A binder for this site on a bacterial YgiT-type zinc finger domain-containing protein faces mixed chemistry: a loop bearing cysteines and phenylalanines, a strand with backbone groups open to hydrogen bonding, and a helix with both acidic and basic side chains. The candidates are a ranked series of variants of a 67-residue minibinder.

Target sequence: MLPMNKCFFCSGDLVEKQVTEIVRGGGNTATLNVKALVCQSCGERYYHADVVRQFEEIKAKLETQKTEDFKLVGQAFEIS

Starting binder: NLGLPVEEILFQKVKDGITYTLYWATDEDGRLRLVIQVGEIISVIDEREVNDATARMIARNMRRQLQ

Modelled complex:
Amino acid sequence: MLPMNKCFFCSGDLVEKQVTEIVRGGGNTATLNVKALVCQSCGERYYHADVVRQFEEIKAKLETQKTEDFKLVGQAFEIS
Amino acid sequence: NLGLPVEEILFQKVKDGITYTLYWATDEDGRLRLVIQVGEIISVIDEREVNDATARMIARNMRRQLQ
């Protein structure tokens, strides 16, 4: 699938897998599952440019509160 | 290419039609980031690992692996 099979940090093997990523913006957090190449030795993650653009789009929506089509999955509370 | 302002290219080589680039870039928050790009595949290095020693190590590894 991809033109690389060795990590540039540690020369470990890269394996394609689904990972959960976190995107933050506007005081909120969103998560999504994406494909990445993951180094089996050091854990470094490599993403296709389309996935990186997806992260940026989600961040922009979080920053502008345009999240009406996101599924609410939890709340955070501050103890005062 | 992420479209981020590139500050400095540390290593670049084309091999088998694929461009391999290691570069410093400034992110949207104004922070300096180290980026590895292989064609359409991108890794933005964790801020905690961003320093000259790490950049030199990655450049050396890329040069060795891409001979």
């Amino acid at each position: 699938m991809l033109p690389m099979n060795k990590c540039f940090f540690c020369s470990g093997d890269l394996v394609e897998k689904q990972v959960t990523e976190i995107v933050r913006g506007g005081g909120n957090t969103a998560t999504l599952n994406v494909k990445a190449l993951v180094c089996q030795s050091c854990g470094e993650r490599y993403y296709h440019a389309d996935v990186v653009r997806q992260f940026e789009e989600i961040k922009a929506k979080l920053e502008t509160q345009k999240t009406e089509d996101f599924k609410l999955v939890g709340q955070a509370f501050e103890i005062s | 290419n992420l479209g981020l302002p590139v500050e400095e290219i540390l290593f670049q080589k084309v091999k088998d039609g694929i461009t391999y680039t290691l570069y410093w870039a400034t992110d949207e928050d104004g922070r300096l980031r180290l980026v590895i790009q292989v064609g359409e595949i991108i890794s933005v290095i964790d801020e905690r690992e961003v320093n000259d020693a790490t950049a030199r190590m990655i450049a050396r590894n890329m040069r060795r692996q891409l001979q």

All structures and binding outcomes here are predicted, not measured. Each trial is compared with the working design, the best variant so far. Residues belong to the binder unless labelled as the target's.

## Trial 1

What would you expect from L2→M?

Result: Roughly unchanged predicted binding, so leucine stays. In its loop, L2 rests against target V52, whereas methionine only grazes target E56. The exchange brings no evident advantage.

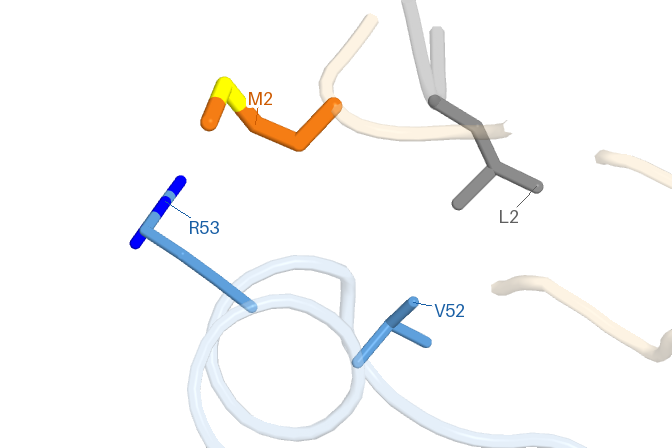
L2→M near target V52 and R53, with the old side chain gray, the new one orange and target residues blue. Here and below, any dashes link polar atoms that lie close in one sampled model; the text follows the consensus of the predictions, so the two can differ.

## Trial 2

How does I58→A alter the interaction?

Result: The predicted interaction is diminished. I58, on the binder's helix, lies against target F9. The variant cannot be placed with confidence, so lost nonpolar packing is a plausible but uncertain explanation.

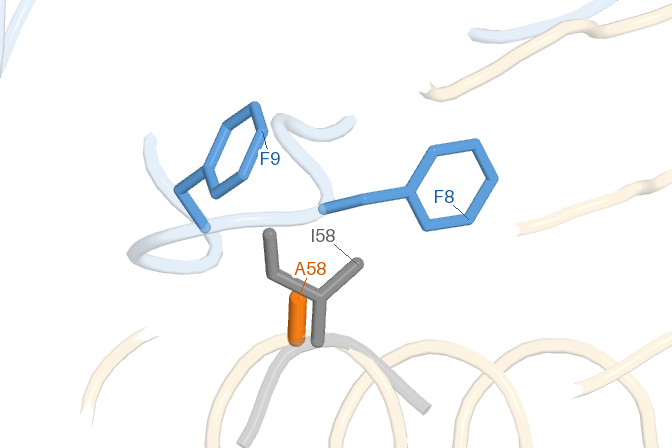
I58→A beside target F8 and F9.

## Trial 3

Would S43→Y give a better binder?

Result: No, a worse one is predicted. On strand 4, S43 hydrogen-bonds to the target's E44 and R45 backbone and touches its Y46. Tyrosine may be too bulky here, though the variant has no reliable pose to confirm this.

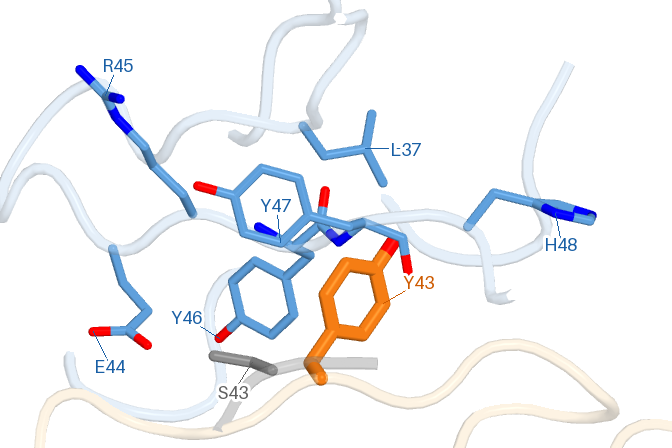
S43→Y, laid onto the earlier design's pose, with target L37 and E44 through H48.

## Trial 4

Would you call L4→W/E28→P a stronger or weaker binder?

Result: Stronger, by prediction, and both loop substitutions enter the working design. L4 has no steady target contact, and E28 sits near the like-charged target E56. Tryptophan and proline each brush that glutamate. Relief of repulsion or added surface could help, but their effects are not separated.

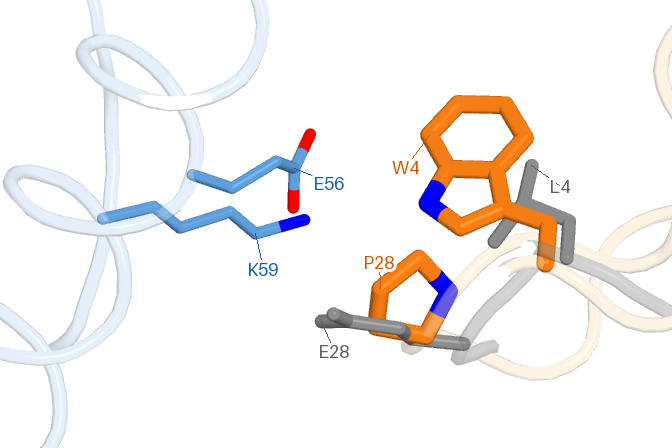
L4→W/E28→P near target E56 and K59.

## Trial 5

Does I41→A/I58→V weaken or strengthen the binder's grip?

Result: It greatly weakens the predicted grip. I41, on strand 4, nestles among target P3, Y46, Y47 and H48, while alanine meets only target L2. V58 keeps the contact with target F9, and R31 comes near the like-charged target K59. Lost packing at 41 seems the likeliest cause, though neither substitution is isolated.

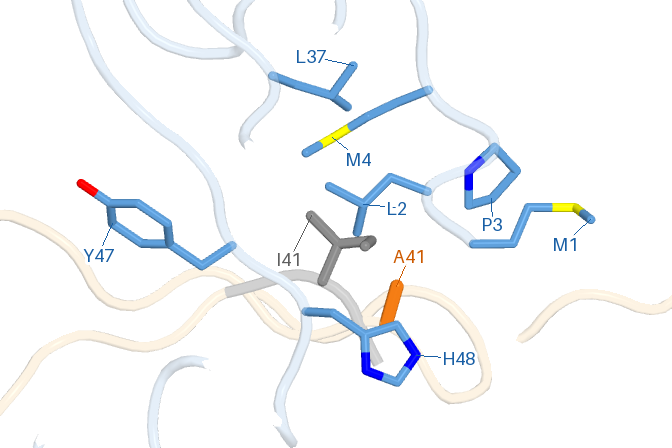
I41→A with target L2, P3, Y47, H48 and their neighbours.

## Trial 6

Should you expect E40→N/I41→N to boost binding?

Result: No, expect a decline. In its loop, N40 preserves the contact with target H48 and the backbone hydrogen bond to target A49. N41 only skims target P3, L37, Y47 and H48, suggesting that a polar amide replaces isoleucine's packing poorly.

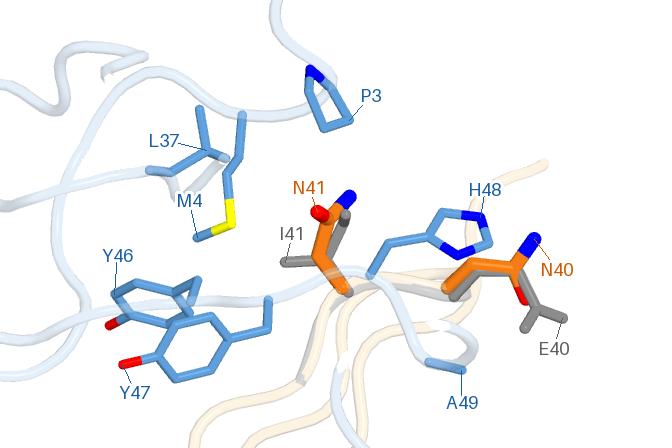
E40→N/I41→N with target P3, M4, L37 and Y46 through A49.

## Trial 7

What would you expect if Q65→F were applied?

Result: Expect weaker binding. From the helix, Q65 hydrogen-bonds to the target's C7 backbone and S11 and leans on its F8. Phenylalanine touches target K6, F8 and S11 without those bonds, and N61 loses its bond to the target F9 backbone. The rigid ring may disturb the neighbouring fit.

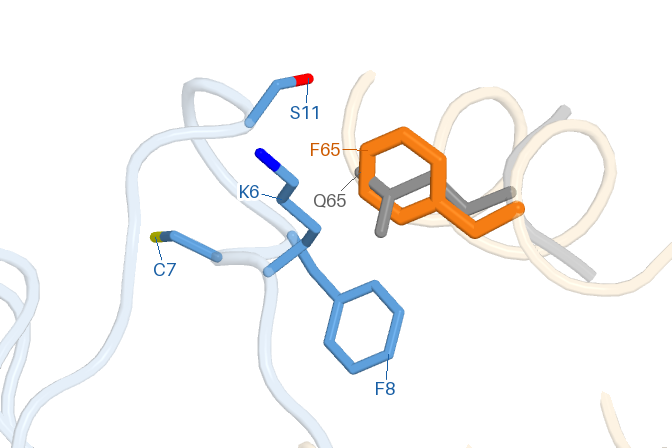
Q65→F beside target K6, C7, F8 and S11.

## Trial 8

How does N61→M affect the interaction?

Result: The computed interaction is about the same, and asparagine stays. N61, on the helix, hydrogen-bonds to the backbone of target F8 and F9. Methionine instead lies against target F8, so nonpolar contact may offset the lost bonds.

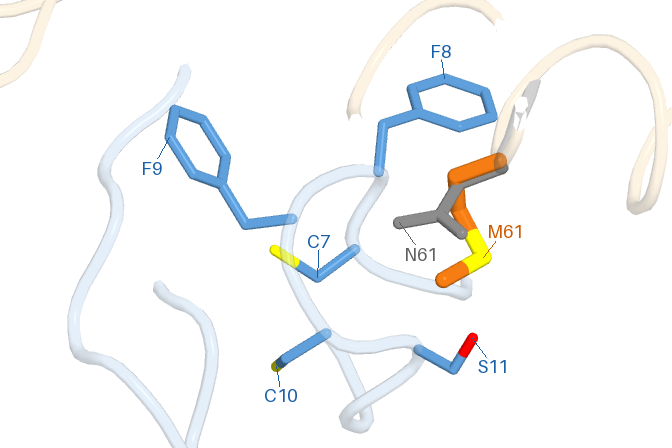
N61→M beside target C7 through S11.

## Trial 9

Would ordering V38→L/L66→F give you a better binder?

Result: No, the prediction is a worse binder. Position 38, on strand 3, trades target M4 for target Y46 while keeping target F8. Helix position 66 moves from target F8 to target M4, and Q65 loses its bond to target S11. The larger pair may crowd this loop, despite new contacts from I18 and Y20.

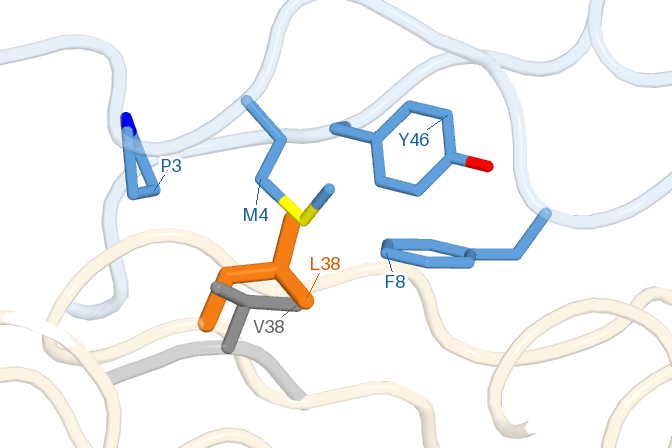
V38→L among target P3, M4, F8 and Y46.

## Trial 10

Is the binder stronger or weaker with L2→K?

Result: Weaker, as modelled. Leucine covers target V52, but lysine finds no lasting partner. A charged side chain probably prefers water to this nonpolar spot.

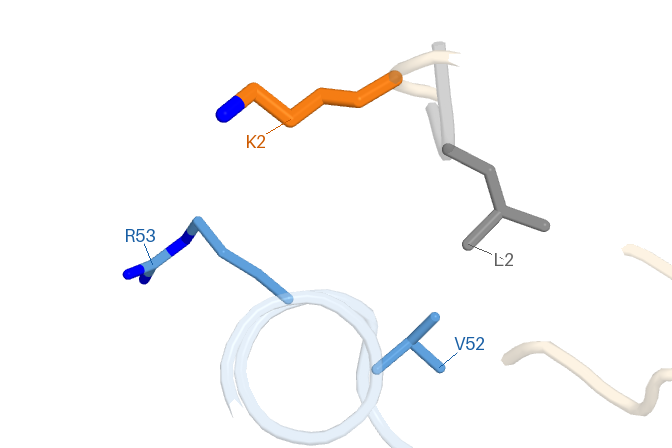
L2→K near target V52 and R53.

## Trial 11

Does E40→H/N61→K tighten or loosen the grip?

Result: It loosens the predicted grip. H40 retains the contacts with target H48 and A49. K61 touches target F9 but gives up asparagine's backbone bonds, and Q65 loses its bond to target S11. Since methionine is tolerated at 61, an unpaired charge there is a reasonable suspect, although H40 may contribute.

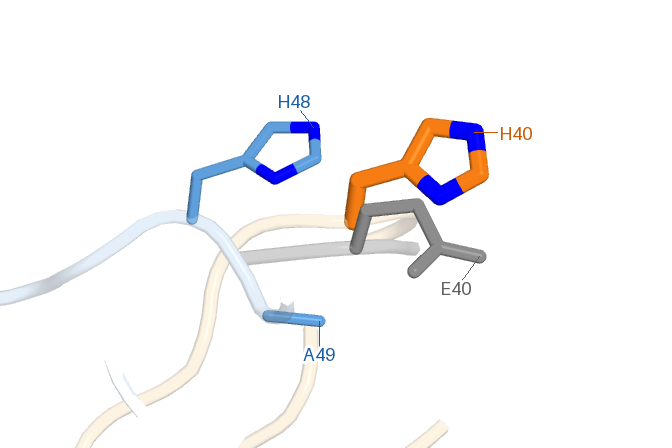
E40→H beside target H48 and A49.

## Trial 12

Is M62→L likely to boost binding?

Result: No, expect a steep decline. Both side chains reach target F8 from the helix, but with leucine, I36 on strand 3 loses contact with target Y46. Branching may fit less well than methionine's flexible chain, though the contacts hardly explain so large a drop.

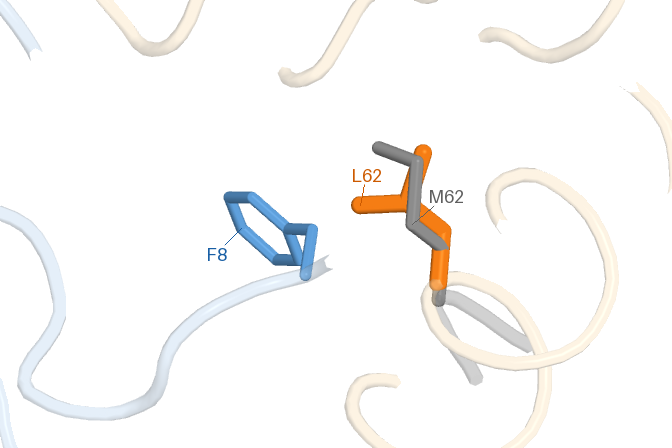
M62→L beside target F8.

## Trial 13

What should happen with E40→A?

Result: Expect roughly unchanged binding, so glutamate stays. Alanine still touches target H48 and keeps the hydrogen bond to target A49. That bond joins two backbones, which may explain why the carboxylate is dispensable.

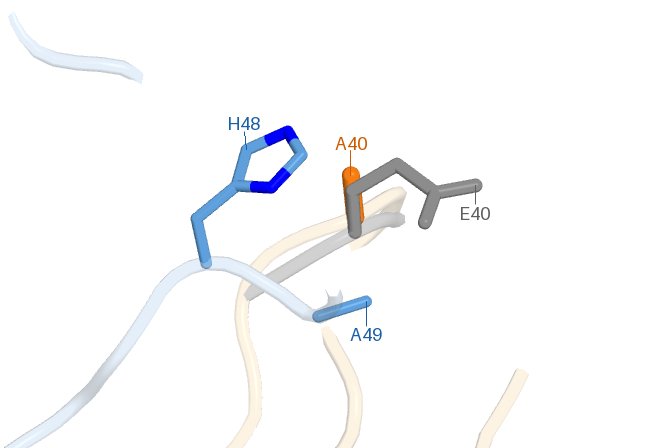
E40→A beside target H48 and A49.

## Trial 14

How does V50→A change the interaction?

Result: The predicted interaction is enhanced, and A50 joins the working design. Neither side chain at this loop position steadily touches the target, so the contacts do not explain the gain. An effect on the binder's own conformation is possible.

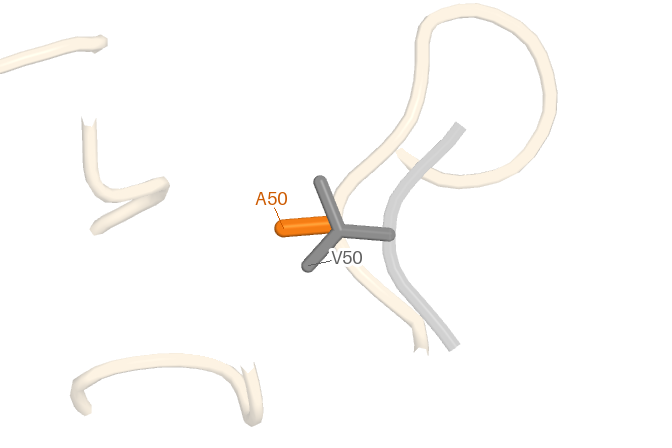
V50→A, with no target residue close enough to draw.

## Trial 15

Would Q65→M make a better binder?

Result: No, an equivalent one is predicted, and glutamine stays. Methionine gives up the hydrogen bonds but lies against target F8 and S11. Set beside the phenylalanine result, this suggests that a flexible, unbranched shape matters more here than polarity.

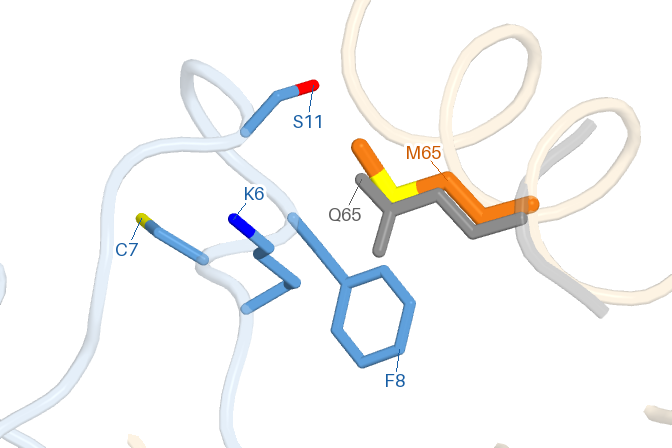
Q65→M beside target K6, C7, F8 and S11.

## Trial 16

If S43→N were made, would binding be stronger or weaker?

Result: Stronger in the prediction, so N43 is carried forward. Asparagine keeps the hydrogen bond to target E44 and the contact with target Y46, but drops the bond to the target R45 backbone. I41 now also reaches target M4. The slightly longer polar side chain may let strand 4 settle better.

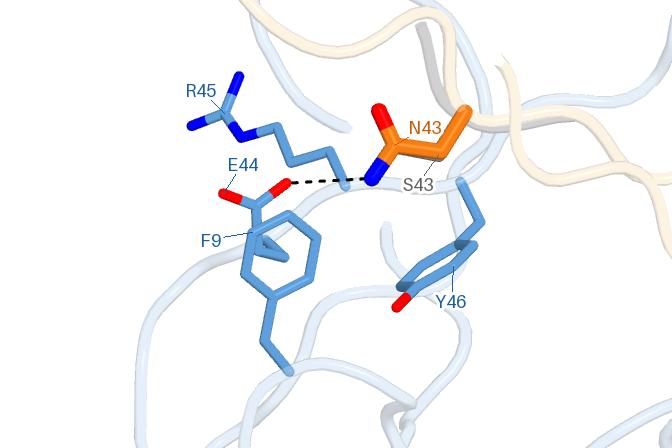
S43→N with target F9, E44, R45 and Y46.

## Trial 17

Does N43→R weaken or strengthen the hold on the target?

Result: It weakens the modelled hold. Arginine replaces the hydrogen bond to target E44 with a salt bridge and still touches target Y46. As with tyrosine, size may be the difficulty: pairing charges need not repay the cost of confining a long side chain.

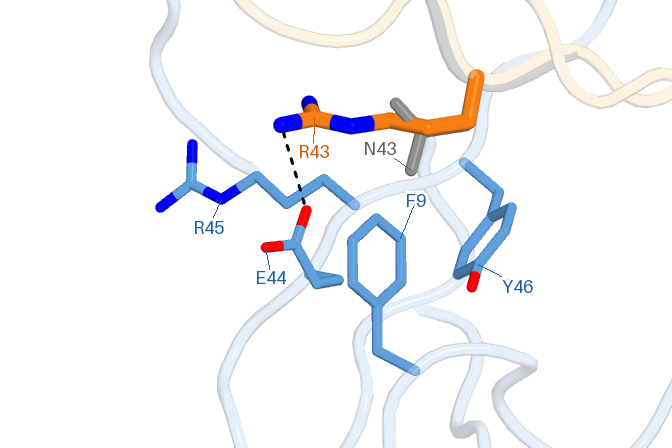
N43→R with target F9, E44, R45 and Y46.

## Trial 18

Should you expect a boost from E40→R/I58→F?

Result: No, expect a large decline. R40 adds a hydrogen bond to target H48 and a salt bridge to target D50, but approaches the positive target R53. F58 touches target F8 as well as F9, while I36 loses target F9 and Y46, and I41 loses target M4. The ring may wedge the core apart, and repulsion could add to the loss.

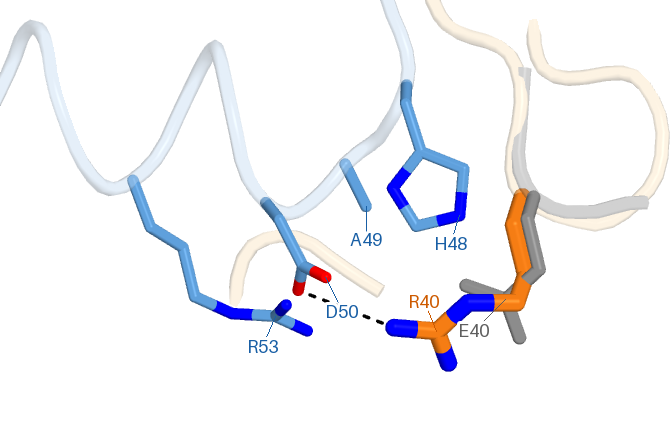
E40→R with target H48, A49, D50 and R53.

## Trial 19

What would you expect of I45→V?

Result: Expect little change in binding, so isoleucine stays. Valine still reaches target F9 from its loop, and N43 gains contact with that ring and a bond to the target R45 backbone. A slightly smaller nonpolar side chain appears sufficient.

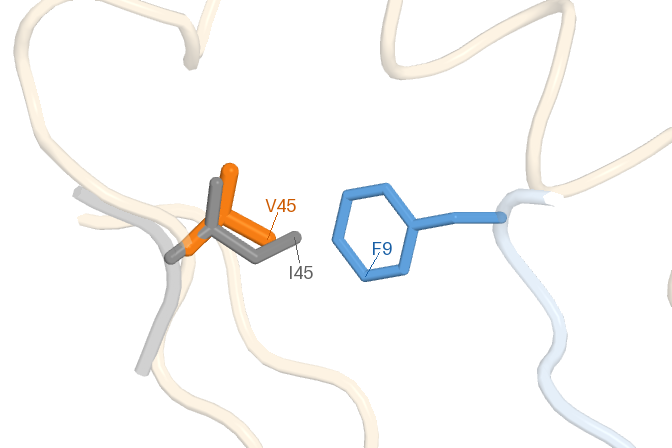
I45→V beside target F9.

## What this target wants

The best design carries L4→W/E28→P/S43→N/V50→A. It ranks far above the starting binder, and its interface is predicted with confidence.

Final sequence: NLGWPVEEILFQKVKDGITYTLYWATDPDGRLRLVIQVGEIINVIDEREANDATARMIARNMRRQLQ

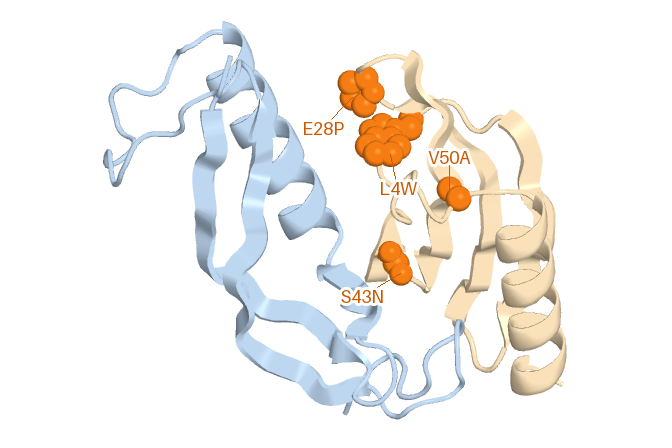
The final complex, with the target pale blue, the binder pale orange and side chains that differ from the start as orange spheres.

The predictions favor a closely fitted nonpolar surface around target F8, F9 and Y46, supplied by Y20, I36, I41, I45, M57, I58 and M62. They prefer isoleucine at 41 and 58 and methionine at 62, while 45 also accepts valine. Along target E44 to A49, they favor backbone pairing through positions 40 and 42, with glutamate or alanine at 40, and a compact polar residue at 43, asparagine above serine.

At the edges, positions 61 and 65 can each use an amide or methionine, and position 2 suits leucine or methionine. The predictions also favor W4 with P28 near target E56, and alanine at 50.

They argue against leucine at 62, alanine at 58, bulky residues at 43, phenylalanine at 65 and lysine at 2. From paired substitutions only, they also discourage a small or polar residue at 41, lysine at 61, and added bulk at 38, 58 and 66. Throughout, a new contact alone is no guarantee of better predicted binding.